# Tuning a minibinder against a GNAT acetyltransferase

Our target was an acetyltransferase (GNAT) domain-containing protein from Lachnospiraceae.

Target sequence: MKNAIEFRCIRENELGLLKDFLYEAIFIPKGVEPPSRDIVEKPELRVYTDGFGTKSGDNCLVAIHDGKIVGAVWTRIMNENDEEFIMVCEL

Starting binder: HEEKLVRRRFPKEKVRKLALFLFFFDPDGEDVAGILDLELKDIGKEIILENKNGVIIKVVLEYDPKSDNLFVNNLIIL

The two are predicted to dock like this:
Amino acid sequence: MKNAIEFRCIRENELGLLKDFLYEAIFIPKGVEPPSRDIVEKPELRVYTDGFGTKSGDNCLVAIHDGKIVGAVWTRIMNENDEEFIMVCEL
Amino acid sequence: HEEKLVRRRFPKEKVRKLALFLFFFDPDGEDVAGILDLELKDIGKEIILENKNGVIIKVVLEYDPKSDNLFVNNLIIL
């Protein structure tokens, strides 16, 4: 890699990208037609992105190369009991 | 090649299940991507995602008993 990749917290105005990242993370077997992008709106997938930043343990770092987002690493606590707190983004 | 460590900390008492999403765009046509549902039984397991261009993401869930924190470690090799 010619330039270093930097990581920073996702900005509030960037949260809309998470559904795009989720769609790209879906494994599609070779020879199978990719699903429509609406698949990320199904209940079983919406849980990973709905209201991101409002649940405890929500954390997303974006990878920056040449001023562009080239990746993301994010977490969400998926306990059955919701708790109200917001974890601070850490590097 | 360059290596980056991304580390995130969670109080163990607050976590029973953690969803971890990894996406790294490869402009040459292949992405490294994964959705991982991690539970406490996964502590110490090493999970490796790799594409054909040599991008590797290694994920380890660790527990530190001194701080009682879980750590999600992502080693990204480019």

Every structure, and every verdict on whether a mutation strengthened, weakened or preserved binding, was computed rather than measured.

## 1. D31K

In the presence of D31K, predicted binding appeared greatly enhanced. Consider the charges. On the binder's third strand, D31 had sat close to the target's E24, negative beside negative. Lysine formed a salt bridge with E24, rested against it and hydrogen-bonded to its backbone. Turning repulsion into attraction probably explained the gain, and this design became the parent, the basis for further mutations.

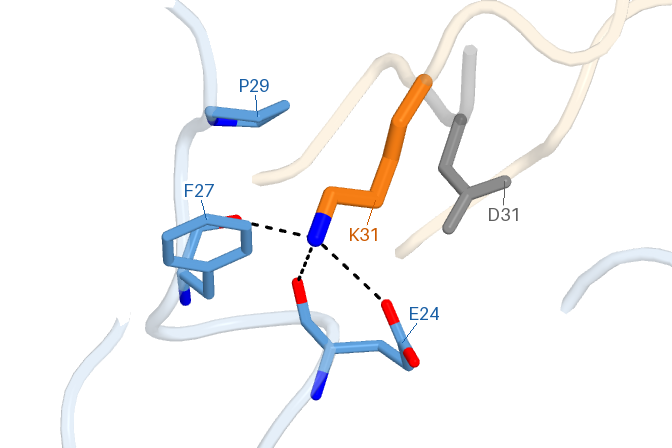
D31K, with the old side chain in gray, the new one in orange and target residues E24, F27 and P29 in blue. Each close-up shows one of several predicted models, with close polar atoms joined by dashes; some don't hold up in repeat predictions, and the text doesn't count them.

## 2. F23K and G34L

Put simply, F23K with G34L was predicted to make the binder stick far less tightly. In the parent, F23 on the second strand lay against the target's F21, E24, G71 and A72, while G34 on the third grazed target A25. The mutant could not be placed reliably, so we had no new contacts to inspect and could blame neither mutation alone. We kept the parent.

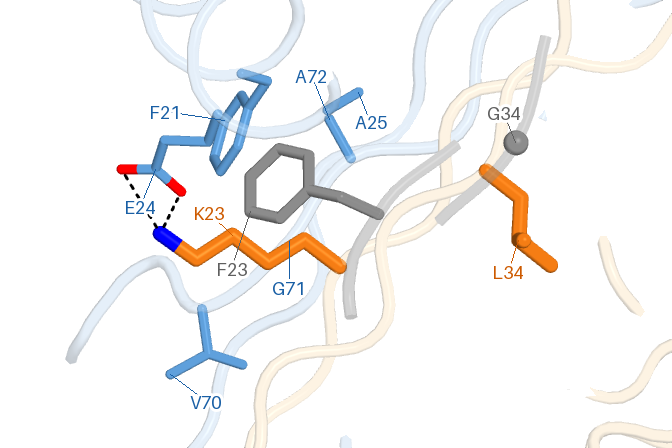
F23K and G34L, with target residues F21, E24, A25, V70, G71 and A72.

## 3. I35F

Once I35F was in the sequence, computed affinity was about unchanged. This third-strand residue gave up the target's A25 and I26 and leaned on Y48 instead. One hydrophobic contact may have made up for the others, and isoleucine stayed.

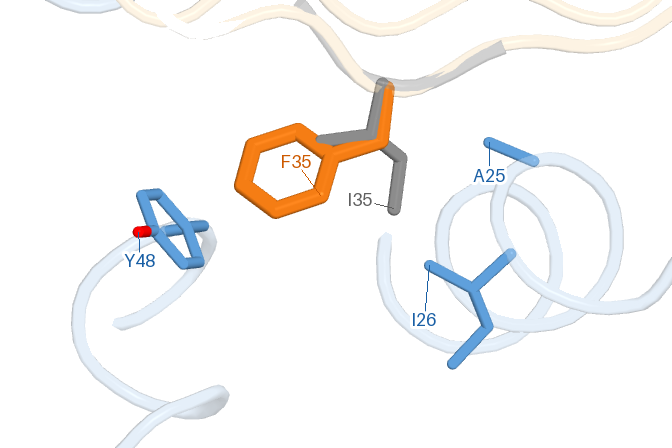
I35F beside target residues A25, I26 and Y48.

## 4. K17V and F23V

With K17V and F23V present, the binder's modelled hold loosened sharply. Both second-strand positions kept their backbone pairing, but V17 lost a hydrogen bond to target N79, and V23 exchanged packing against target G71 and A72 for A25. The binder also shifted on the target. This pair alone could not tell us which mutation mattered, and neither was kept.

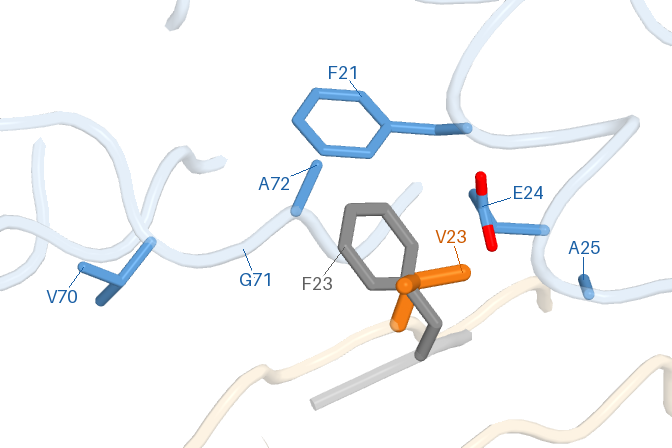
The F23V half of the pair, with target residues F21, E24, A25, G71 and A72.

## 5. R16K and F23V

As a result of R16K and F23V, predicted affinity was lost relative to the parent. In the loop before the second strand, R16 had touched and hydrogen-bonded to target N79; lysine lay against target I77 instead. V23 again let go of its packing on target G71 and A72, and again the binder moved. The parent stood.

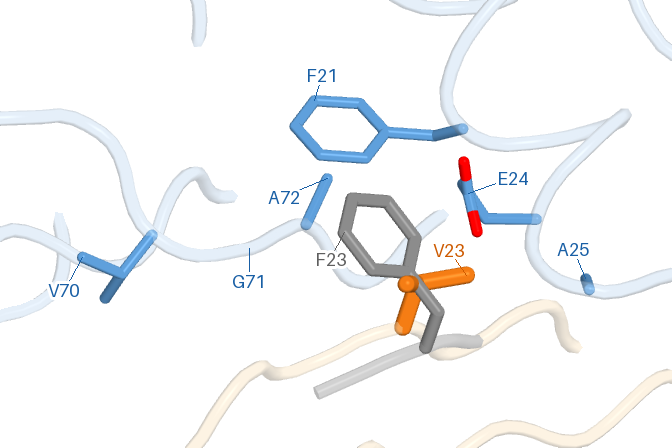
F23V in the design also carrying R16K, with target residues F21, E24, A25, G71 and A72.

## 6. F23V

In the presence of F23V alone, modelled binding appeared greatly diminished. Valine preserved the backbone hydrogen bond to target A72, but not the packing against G71 and A72. The binder shifted, and its K4, V6 and F10 lost contacts with the target's I5, F7 and G57, respectively. The large ring probably helped seat the whole binder, and it stayed. This mutation could have accounted for both preceding losses, although the contacts did not clearly explain the milder drop with R16K.

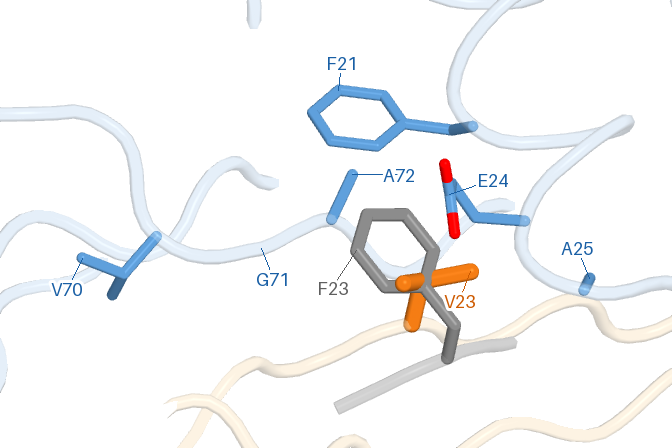
F23V alone, with target residues F21, E24, A25, G71 and A72.

## 7. F21I

Put simply, F21I made the binder stick more tightly in the prediction. Isoleucine, in the middle of the second strand, kept the packing against target Y48 and W74 and the backbone bond to W74. It no longer reached target L22, while the binder's L20 gained contact with target V73. Perhaps a compact, strand-favoring side chain fitted better here. This became the parent.

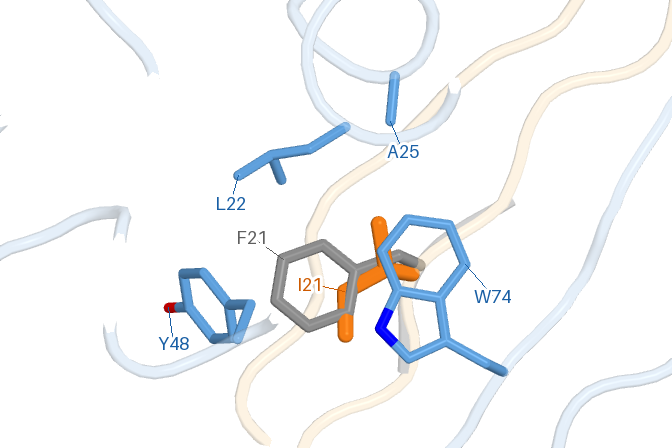
The binder's F21I, with target residues L22, A25, Y48 and W74.

## 8. K17V

Once K17V was in this parent, expected affinity was far lower. K17 had paired with the backbone of target M78, hydrogen-bonded to N79 and formed a salt bridge with E80. In the mutant the binder was displaced, leaving valine only brushing target W74 and T75. The loss may have reflected that rearrangement more than any need for lysine itself. We kept the parent.

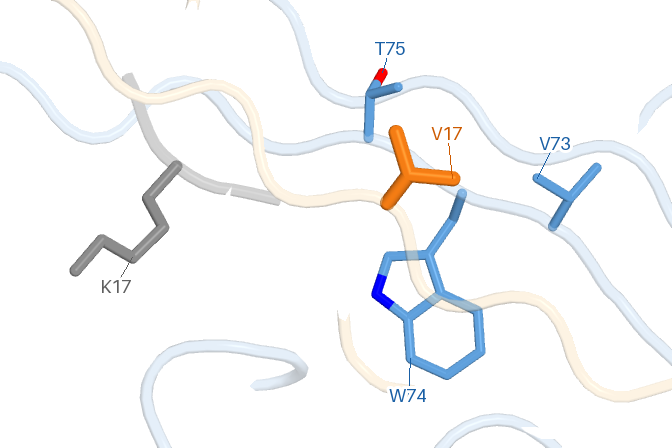
K17V, with the old binder laid onto the new pose, near target residues V73, W74 and T75.

## 9. D37E

With D37E present, the binder's predicted grip held. Both acids, on the third strand, touched target Y48 and hydrogen-bonded to it. The extra methylene apparently added little, so aspartate remained.

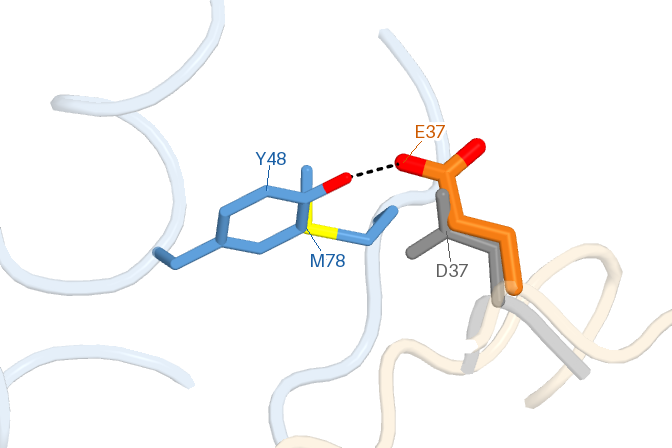
D37E beside target residues Y48 and M78.

## 10. E2D

As a result of E2D, computed affinity was neither gained nor lost. E2, early in the first strand, had only skimmed target N3, and aspartate found no consistent partner. There seemed little at stake here, and the mutation was dropped.

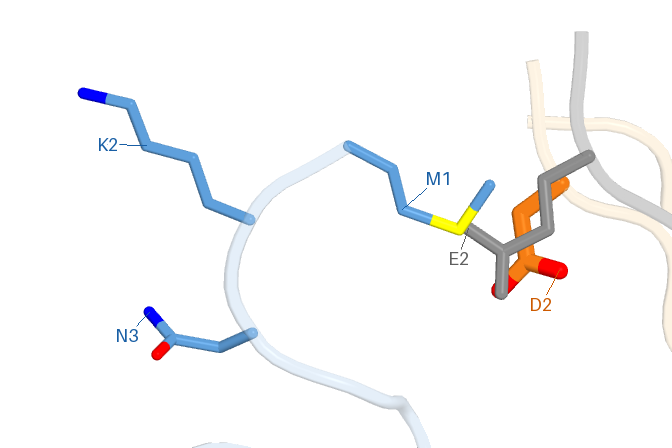
E2D near target residues M1, K2 and N3.

## 11. A19E

In the presence of A19E, predicted binding appeared diminished. This second-strand position still touched target Y48 and M78 and paired with the backbone of R76. But notice the neighbors: binder D37 lost its hydrogen bond to target Y48, and binder I35 lost contact with target A25. A longer, charged side chain may have crowded the site or repelled D37. Alanine stayed.

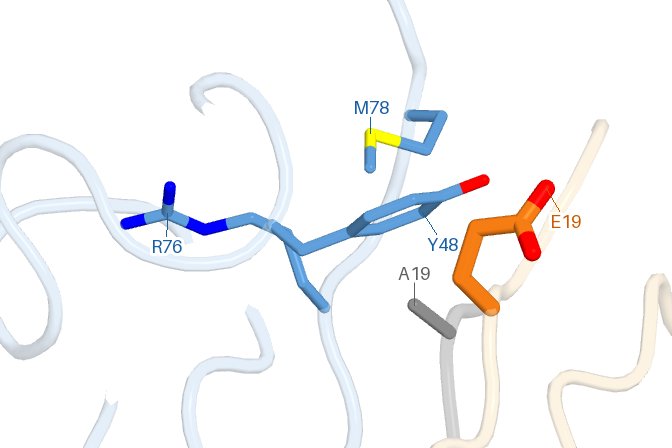
A19E with target residues Y48, R76 and M78.

## 12. L78W

Put simply, L78W was predicted to leave the binder sticking much as before. At the binder's C-terminus, leucine had scarcely reached target I5. Tryptophan settled against it, while binder L20 lost contact with target V73. Extra bulk seemed to bring no net benefit and was not carried forward.

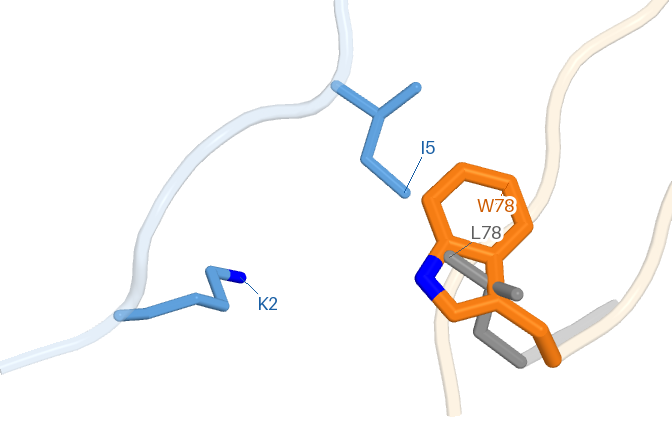
L78W near target residues K2 and I5.

## 13. I21M and I35Y

Once I21M and I35Y were in the sequence, modelled affinity was lower. Methionine retained isoleucine's contacts with target Y48 and W74; tyrosine kept target I26 and Y48 but lost A25. Methionine's flexibility or tyrosine's bulk might have been responsible, but we could not separate them. Both isoleucines remained.

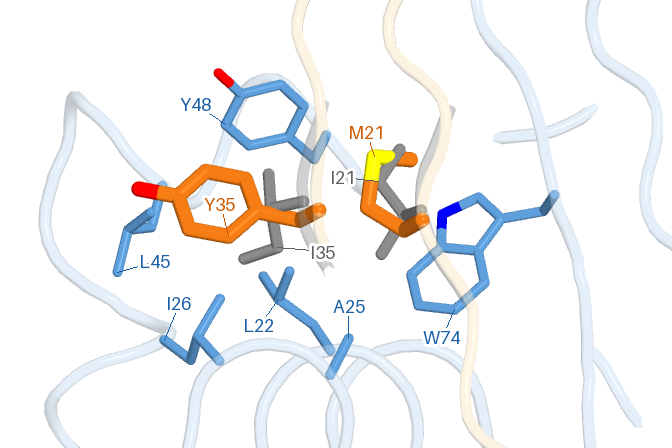
I21M and I35Y, with target residues L22, A25, I26, L45, Y48 and W74.

## 14. R8F and F24L

Provided R8F and F24L were both present, the binder's predicted hold tightened. On the first strand, R8 had only grazed the target's N59, L61, V73 and T75; phenylalanine nestled against them all. On the second, L24 kept target I5 and traded A63 for V70. Binder K4 also gained a salt bridge with target E6. Covering a partly hydrophobic patch with a ring was a plausible benefit, but the credit belonged to the pair. This became the parent.

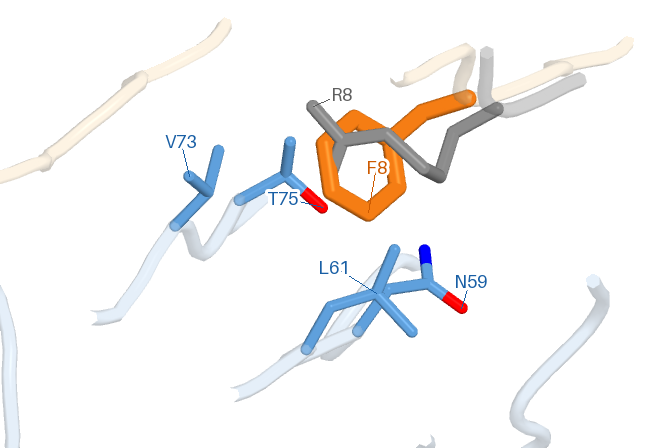
The R8F half of the pair, with target residues N59, L61, V73 and T75.

## 15. F8L and L78W

As a result of F8L and L78W, computed affinity fell. L8 hardly reached the patch that phenylalanine had covered, and binder F10 lost contact with target I77. W78, like the leucine it replaced, lay against target I5. Since L78W had been neutral in an earlier parent, F8L was the likelier cause. Neither was kept.

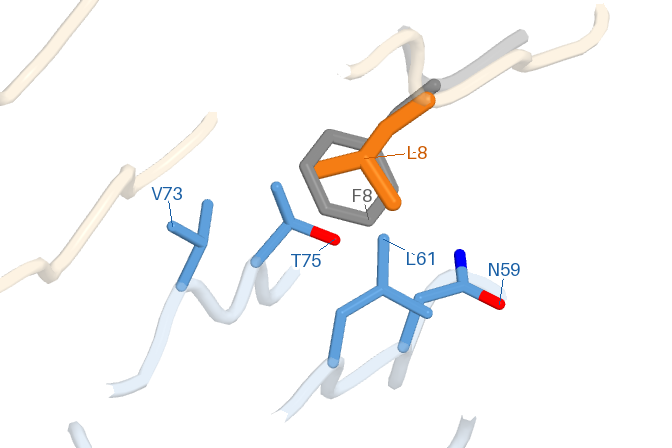
The F8L half of the pair, with target residues N59, L61, V73 and T75.

## 16. K17E

In the presence of K17E, modelled binding appeared unaffected. Despite the reversed charge, glutamate kept the packing against target M78 and the backbone hydrogen bonds involving M78 and N79. That suggested the backbone mattered more than the charge here. The parent stood.

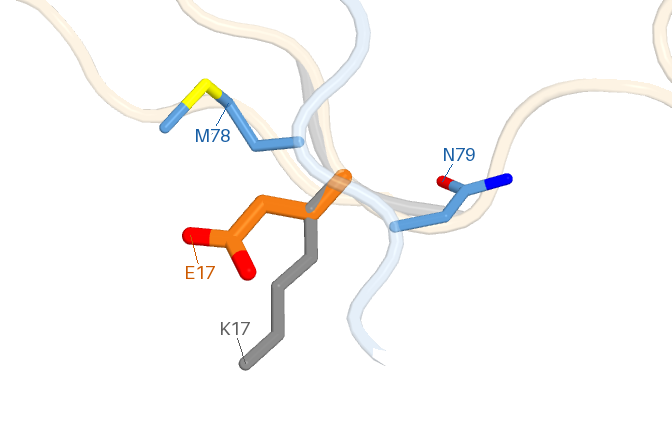
K17E beside target residues M78 and N79.

## 17. K17V on the current parent

Put simply, K17V now left the binder sticking about as before, according to the prediction. Valine lost the hydrogen bond to target N79 but stayed against M78, with backbone pairing intact. Recall that the same mutation had displaced the binder in design 8. Perhaps F8 and L24 now steadied the complex enough to tolerate it. Lysine was retained.

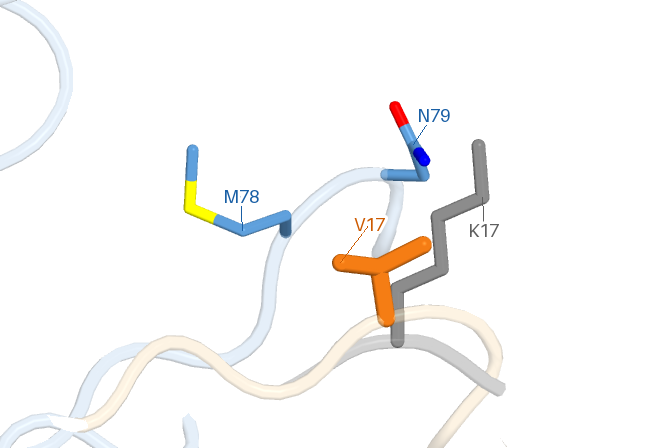
K17V beside target residues M78 and N79.

## What this target wants from a binder

The best overall was design 14, which carried D31K, F21I, R8F and F24L and was predicted to bind far better than the start.

Final binder: HEEKLVRFRFPKEKVRKLALILFLFDPDGEKVAGILDLELKDIGKEIILENKNGVIIKVVLEYDPKSDNLFVNNLIIL

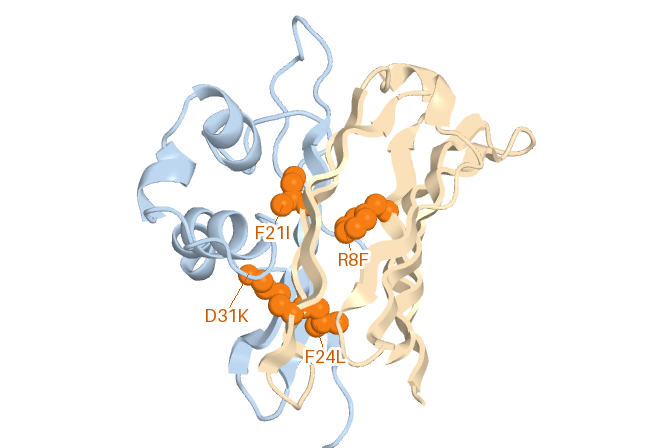
The final complex, with the target in pale blue, the binder in pale orange and the side chains of R8F, F21I, F24L and D31K as orange spheres.

So what should you take away? The predictions favored a second strand that paired its backbone with the target's V70, A72, W74, R76 and M78. Along that binder strand, they preferred small alanine at 19, isoleucine at 21 against target Y48 and W74, and especially phenylalanine at 23 against target F21, E24, G71 and A72.

On the flanking strands, they favored lysine at binder position 31, facing target E24, and probably an aromatic ring at 8, over target L61 and V73, tested alongside leucine at 24. Single substitutions at binder positions 2, 35, 37 and 78 made little difference.

The predictions argued against an acid at binder position 31 or 19, against shrinking F23, and against combining M21 with Y35. Position 17 tolerated valine in one parent but not another, so recheck a mutation whenever the design around it changes.